Side-chain replacements in a nanobody against a polymerase nucleotidyl transferase domain-containing protein

The target is a polymerase nucleotidyl transferase domain-containing protein from Alphaproteobacteria.

Target sequence: MKKDAALARLRPFERRLRELGISALYLFGSTARDEAGEASDLDLLFEYDPSRPFSLFDQAGAMLELSDGLGAKMDLVSRRGLRGRVRARVEREMVRVF

Starting nanobody, numbered sequentially rather than by an antibody scheme: QVQLQESGGGLVQAGGSLRLSCTTSGFTFIKDYMSWFRQAPGEEREFVGEIDWNDGSARYADSVKGRFTISRDNAKNTFYLQMNSLKTEDTAVYYCARLYSYTDDGIPKFRLDPWGQGTQVTVSS

Backbone model:
Amino acid sequence: MKKDAALARLRPFERRLRELGISALYLFGSTARDEAGEASDLDLLFEYDPSRPFSLFDQAGAMLELSDGLGAKMDLVSRRGLRGRVRARVEREMVRVF
Amino acid sequence: QVQLQESGGGLVQAGGSLRLSCTTSGFTFIKDYMSWFRQAPGEEREFVGEIDWNDGSARYADSVKGRFTISRDNAKNTFYLQMNSLKTEDTAVYYCARLYSYTDDGIPKFRLDPWGQGTQVTVSS
Repeated sequence: MKKDAALARLRPFERRLRELGISALYLFGSTARDEAGEASDLDLLFEYDPSRPFSLFDQAGAMLELSDGLGAKMDLVSRRGLRGRVRARVEREMVRVF
Repeated sequence: QVQLQESGGGLVQAGGSLRLSCTTSGFTFIKDYMSWFRQAPGEEREFVGEIDWNDGSARYADSVKGRFTISRDNAKNTFYLQMNSLKTEDTAVYYCARLYSYTDDGIPKFRLDPWGQGTQVTVSS
């Protein structure tokens, strides 16, 4: 899936993902670089409101919503879970969805 | 290859009980969560509960807390959803699914995959 197509397909999820506690969403990885093949998973980075609890339970709900809506396998990664040069690499290539 | 198979669904009267099973094959679970989801007709899939395969701790959606219990039998590669005090609102197809983590090029990732085929639970008034 091309970067612009992925962004367009993800944008309608903003309201629902915010209801689940996600405050920002980014595309990264091969799709963000327009290097994705047909079998590539979507790599998504998220932020959540730190004033609310956000658990694996909440993350699983968000993953379900995106998987069902996109009909594609995707990986949902917390921005706060990235460290060091890996974080710098991801943040350099990421593209904001909302 | 990991495969999941739900069983134990059926018709039960409100206030009754039912135990669902999810049998796993083809994988050893380390640092994984096993989850139950349900889908009523015309509705989206809804989280029911999850169990940490390592320590057996469980978490539940508010709508089922106190009525449903998840447990595991590691020797049989099976986990269970014990449903008590059933309500007509609990009528749905129930699915089990694996939530696991892995690292890809230093990036921690999660995947909700695979899913079972589902088992129907119908609660009559």

All structures and binding changes here are computed predictions, not laboratory measurements.

Variant 1. D105E/P108V, in CDR3 of the starting nanobody, leaves predicted binding about the same. Glutamate keeps both the backbone hydrogen bond and the salt bridge to target R89. Valine trades the proline's packing against target G81 for a glancing contact with V77, and binder K109 loses its salt bridge to target D75. The starting sequence remains the template, the best design so far on which each variant is built.

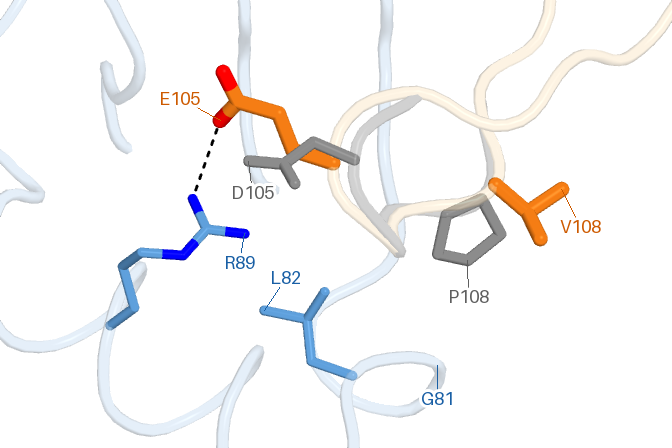
D105E/P108V beside target G81, L82 and R89, with old side chains in gray, new ones in orange and target residues in blue. The close-ups each come from a single predicted structure, whose polar contacts are dashed; the text counts only contacts that most of the models share.

Variant 2. D105G has a neutral predicted effect. Removing the side chain ends the salt bridge with target R89, while the backbone hydrogen bond survives. The charge pair therefore seems to contribute little.

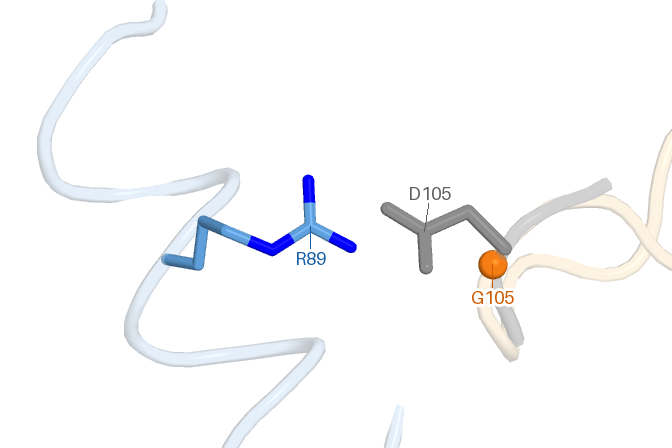
D105G beside target R89.

Variant 3. F110W, in CDR3, is predicted to strengthen binding. Like phenylalanine, tryptophan lies against L56, Q59 and M63 on a target helix, and its backbone now hydrogen-bonds to the backbone of target strand residue L76. Binder Y102 gains packing with target D75 and binder L112 with target M63, while binder K109 loses its D75 salt bridge. The larger ring may seat the loop more snugly between helix and strand. This variant becomes the template.

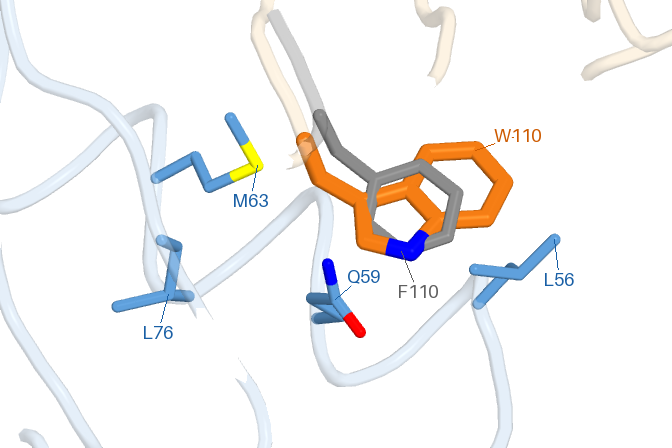
F110W with target L56, Q59, M63 and L76.

Variant 4. The CDR3 replacement L99K has a negative predicted effect. Leucine rests against target M63, whereas lysine only grazes target L56, and binder Y33 and W110 both lose their packing with L56. New contacts elsewhere, to target F57, E65 and D75, do not compensate. A charge is probably ill suited to this largely nonpolar patch, and the template keeps L99.

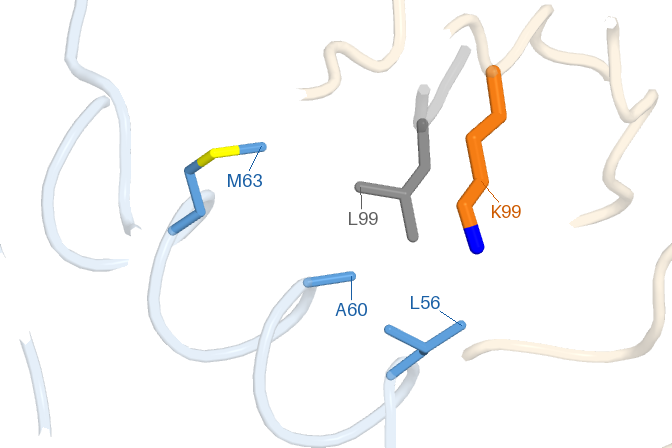
L99K near target L56, A60 and M63.

Variant 5. D105Y/W110Y is predicted to bind much worse. In the template, these positions hold target R89 and the L56, Q59, M63 and L76 site, respectively. The variant cannot be placed reliably on the target, so there are no new contacts to interpret, and neither replacement can be blamed alone.

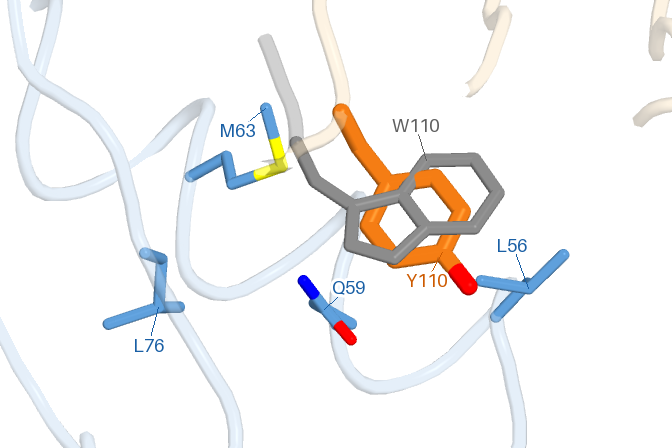
The W110Y replacement with target L56, Q59, M63 and L76.

Variant 6. With Y102F in CDR3, predicted binding is essentially unchanged. Phenylalanine gives up the tyrosine's hydrogen bond to target D75 but still leans on that residue, suggesting that the hydroxyl is dispensable. The template keeps Y102.

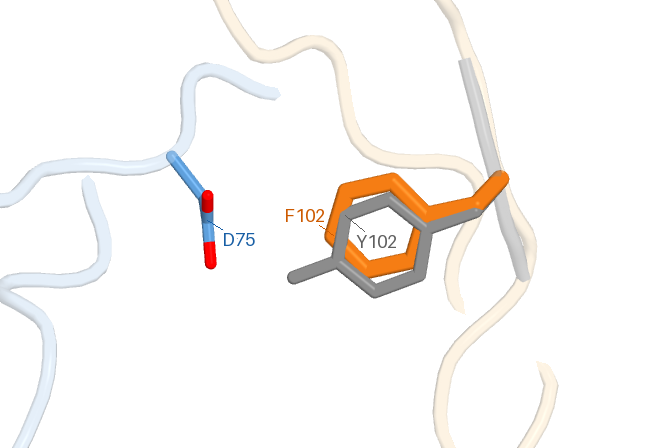
Y102F next to target D75.

Variant 7. G106I, in CDR3, is predicted to weaken binding greatly. Glycine only brushes target V86, while isoleucine packs against it, so the contacts do not explain the loss. One possibility is that the loop needs a backbone conformation that glycine adopts easily and a branched residue resists.

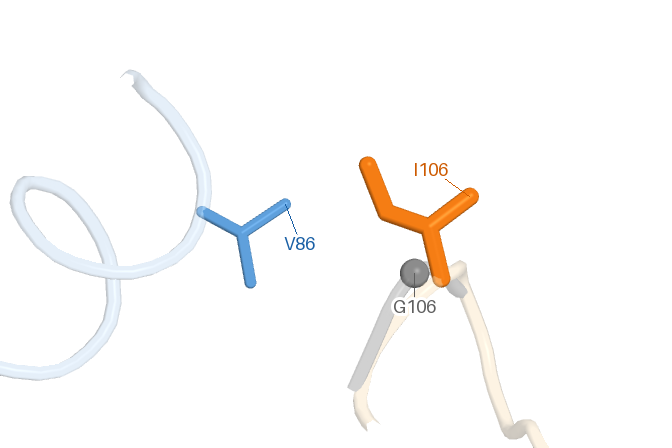
G106I beside target V86.

Variant 8. Y33F, in CDR1, makes no appreciable difference to predicted binding. Either ring sits against target L56, a nonpolar contact with no evident need for a hydroxyl. The template is unchanged.

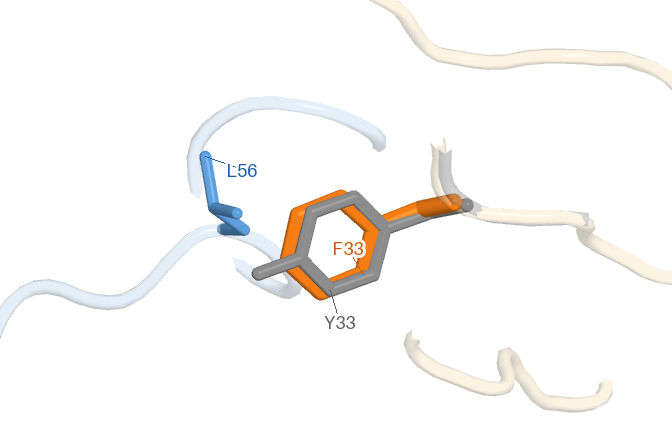
Y33F next to target L56.

Variant 9. For Y102Q, the predicted effect is negative. Tyrosine both packs and hydrogen-bonds with target D75, but glutamine finds no stable partner. Binder R111 also loses a salt bridge to target D41, although binder K109 regains one to D75. Since phenylalanine is tolerated, the ring appears to be what matters in this template.

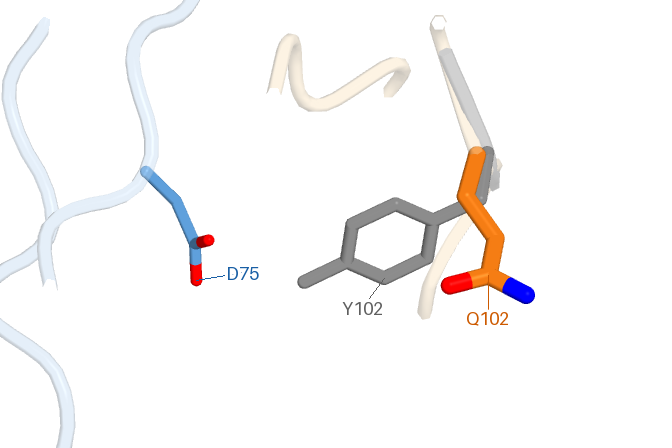
Y102Q with target D75.

Variant 10. L112V, in CDR3, is predicted to bind far worse. Leucine reaches target M63, while the shorter valine merely skims target A60. The change spreads: binder L99 loses its packing with target M63, binder Y102 its packing with target D75, and binder W110 its backbone bond to target L76. Position 112 may need enough reach to support the surrounding loop.

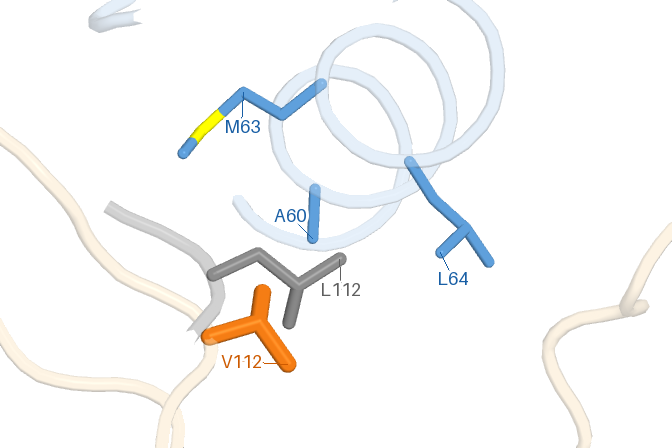
L112V near target A60, M63 and L64.

Variant 11. D105Q is predicted to bind about as well as the template and is not carried forward. Neutral glutamine loses the salt bridge to target R89 and retains the backbone hydrogen bond. As with glycine, the negative charge looks optional.

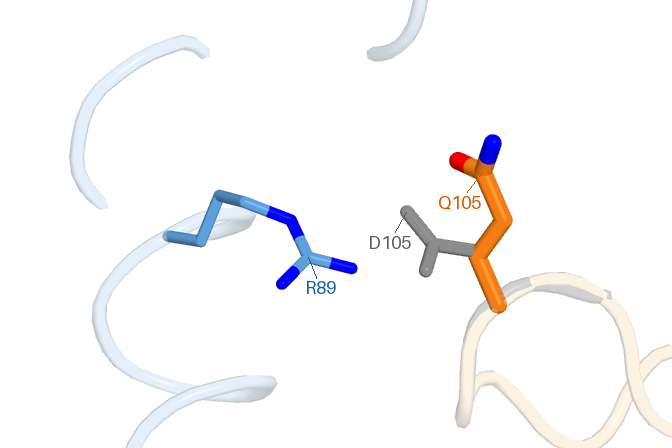
D105Q beside target R89.

Variant 12. L99W/W110D has a strongly negative predicted effect. The template's L99 contacts target M63, and its W110 spans the target helix and L76, but no trustworthy arrangement emerges for the variant. Swapping a large ring for a small acid could strip away nonpolar packing, and tryptophan at 99 could crowd the site. The pair does not separate these possibilities.

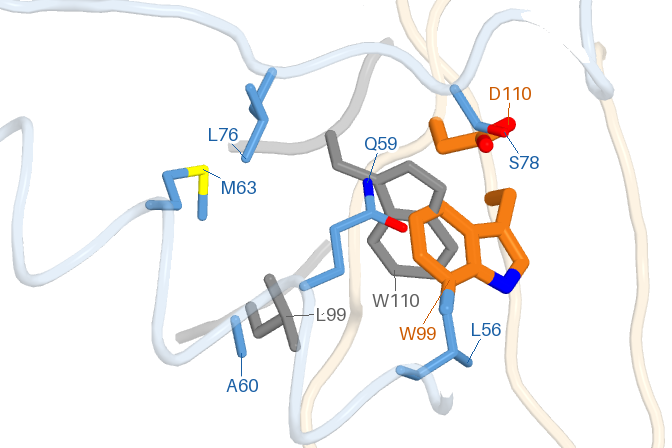
L99W/W110D with target L56, Q59, A60, M63, L76 and S78.

Variant 13. Y102D is predicted to weaken binding. Aspartate loses the tyrosine's contacts with target D75 and makes no lasting ones of its own. Binder K109 and R111 gain contacts with D75, but R111 loses its salt bridge to target D41. Repulsion between the two aspartates may contribute, though the similar result with glutamine points to the missing ring.

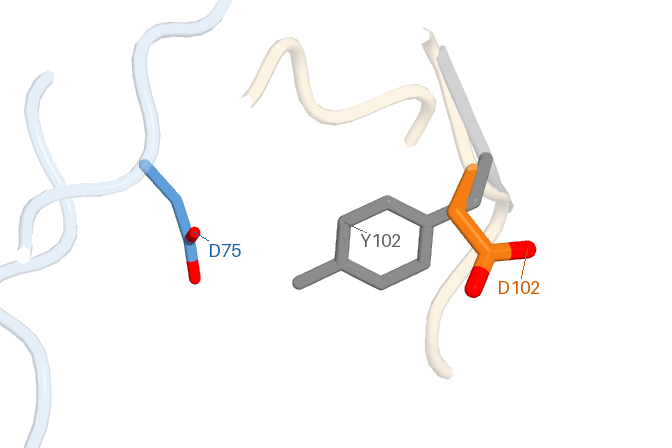
Y102D next to target D75.

Variant 14. Predicted binding holds steady with L99I. Isoleucine keeps the leucine's contact with target M63 and adds A60. Set beside the lysine result, this suggests that the site accepts different shapes of nonpolar side chain. The template stays as it is.

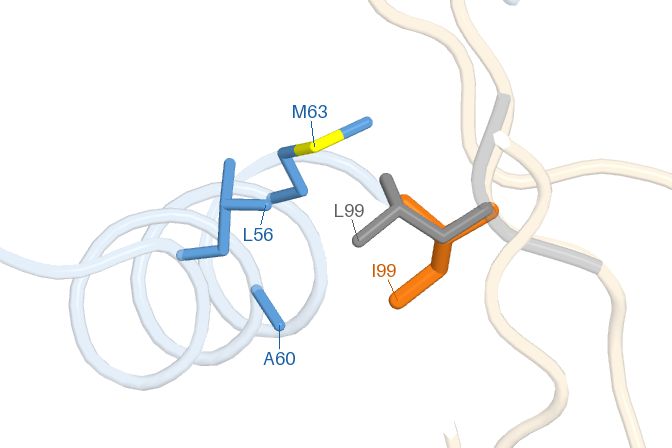
L99I near target L56, A60 and M63.

Variant 15. K109L, in CDR3, is predicted to bind worse. Leucine preserves the packing against target D75 and V77 but cannot form the lysine's salt bridge to target D43. Binder P108 gains a contact with target V77, without making up the difference. A positive charge seems useful beside these acidic strand residues, and K109 stays.

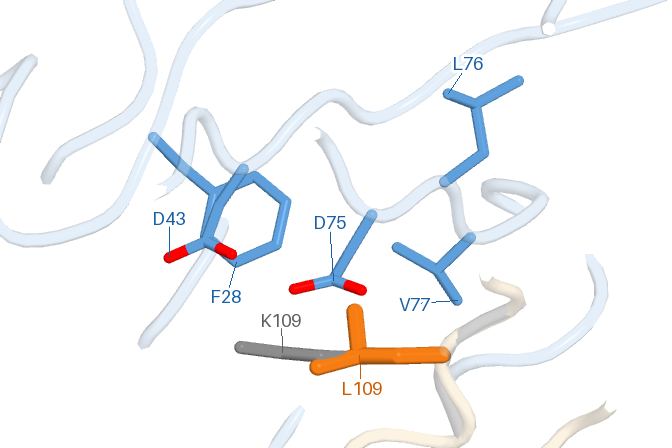
K109L with target F28, D43, D75, L76 and V77.

Variant 16. The predicted effect of Y33I/L99Y is positive. I33 keeps the contact with target L56 and adds F57. Where leucine packs only against target M63, Y99 covers Q59, A60 and M63 and hydrogen-bonds to Q59. Target F57 exchanges binder F47 for the CDR2 residues E50, D52 and R59. Binder R45 leaves target L64, and binder E44 no longer sits near the like-charged target E65. Broader coverage of the helix plausibly explains the gain, though neither replacement is tested alone. Both enter the template.

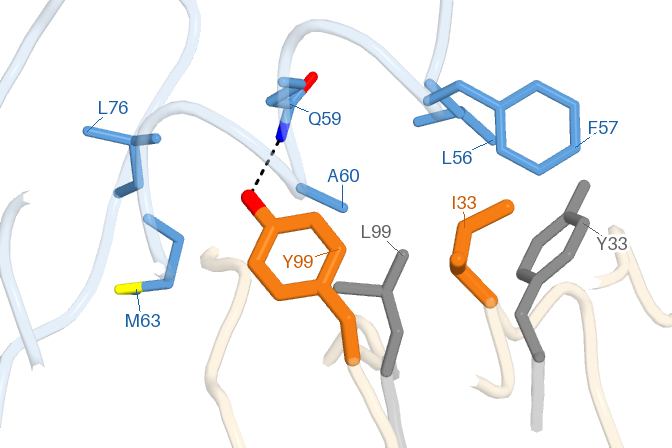
Y33I/L99Y with target L56, F57, Q59, A60, M63 and L76.

Variant 17. D52E, in CDR2, leaves predicted binding much as it is. The longer acid lies against target L56 instead of F57. Binder L112 gains packing with target M63 and binder W115 a hydrogen bond to target D68, but these extra contacts bring no evident benefit. The template keeps D52.

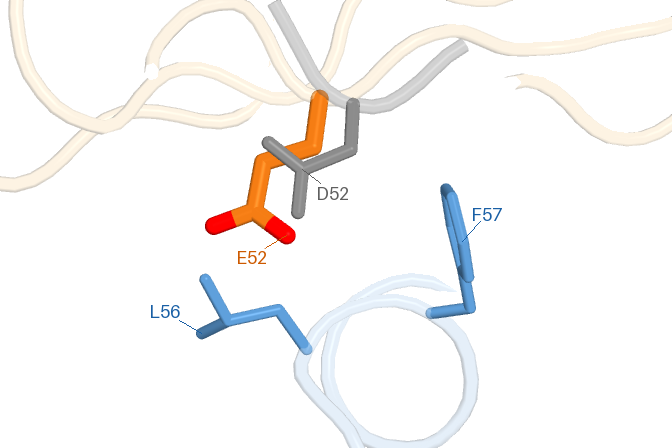
D52E beside target L56 and F57.

Variant 18. L112Y is predicted to bind better. In the current template, leucine makes only light contact with target M63, L64 and S67. Tyrosine packs against M63 and L64, while binder W115 gives up its contact with L64. Together with the valine result, this suggests that a larger side chain is better able to reach this nonpolar stretch of helix. Y112 joins the template.

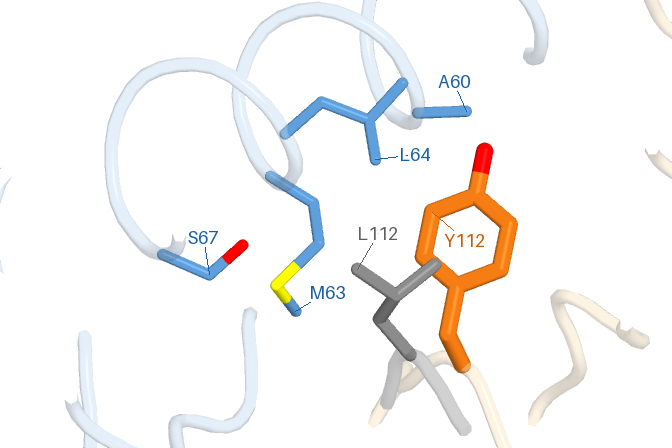
L112Y near target A60, M63, L64 and S67.

Variant 19. Y100G, in CDR3, is predicted to strengthen binding. Neither residue has a persistent target contact. Binder Y102 loses its packing with target D75 and binder R111 its salt bridge to target D41, so the contacts do not account for the gain. Glycine might relieve strain in the loop next to binder Y99. This variant becomes the template.

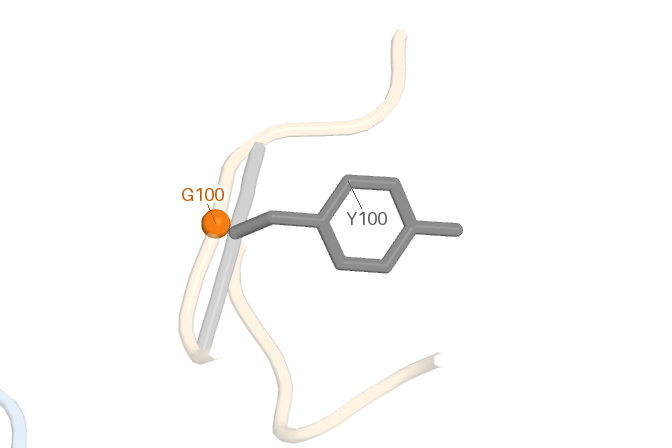
Y100G, with no target residue close enough to be drawn.

The best design overall carries Y33I/L99Y/Y100G/F110W/L112Y. It is predicted to bind far better than the starting nanobody, and its interface is modelled with confidence.

Final sequence: QVQLQESGGGLVQAGGSLRLSCTTSGFTFIKDIMSWFRQAPGEEREFVGEIDWNDGSARYADSVKGRFTISRDNAKNTFYLQMNSLKTEDTAVYYCARYGSYTDDGIPKWRYDPWGQGTQVTVSS

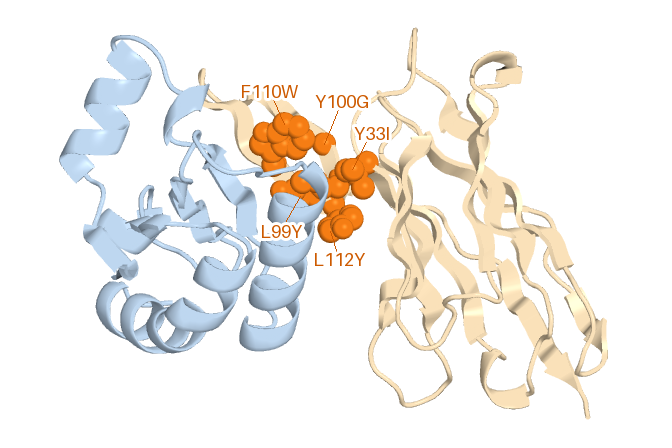
The whole final complex, with the target in pale blue, the binder in pale orange and side chains that differ from the start as orange spheres.

The predictions favor a binder that covers the target helix from L56 to L64 with large, mostly nonpolar side chains. Tryptophan at binder position 110 links that helix to target strand residue L76, and tyrosine at 112 covers target M63 and L64. Binder Y99 and I33, favored as a pair, extend the coverage across target L56, F57, Q59 and A60. Around them, CDR2 meets target F57, and framework residues F37 and F47 meet target L64.

Away from that helix, the predictions favor lysine at binder position 109, facing target D43, and glycine at binder positions 100 and 106, possibly for loop shape. Binder I107 sits among target F28, V77, V86 and V90, and binder R111 pairs with target D75, although neither is tested by replacement. The charge at binder position 105 and the hydroxyl at 102 appear optional. A ring at 102 is preferred where tested, even though it makes no steady contact in the final model.

The predictions argue against lysine at binder position 99, glutamine or aspartate at 102, isoleucine at 106, loss of the charge at 109 and a short side chain at 112. Both variants that remove W110 are also predicted to bind far worse, though each carries a second replacement that may share the blame.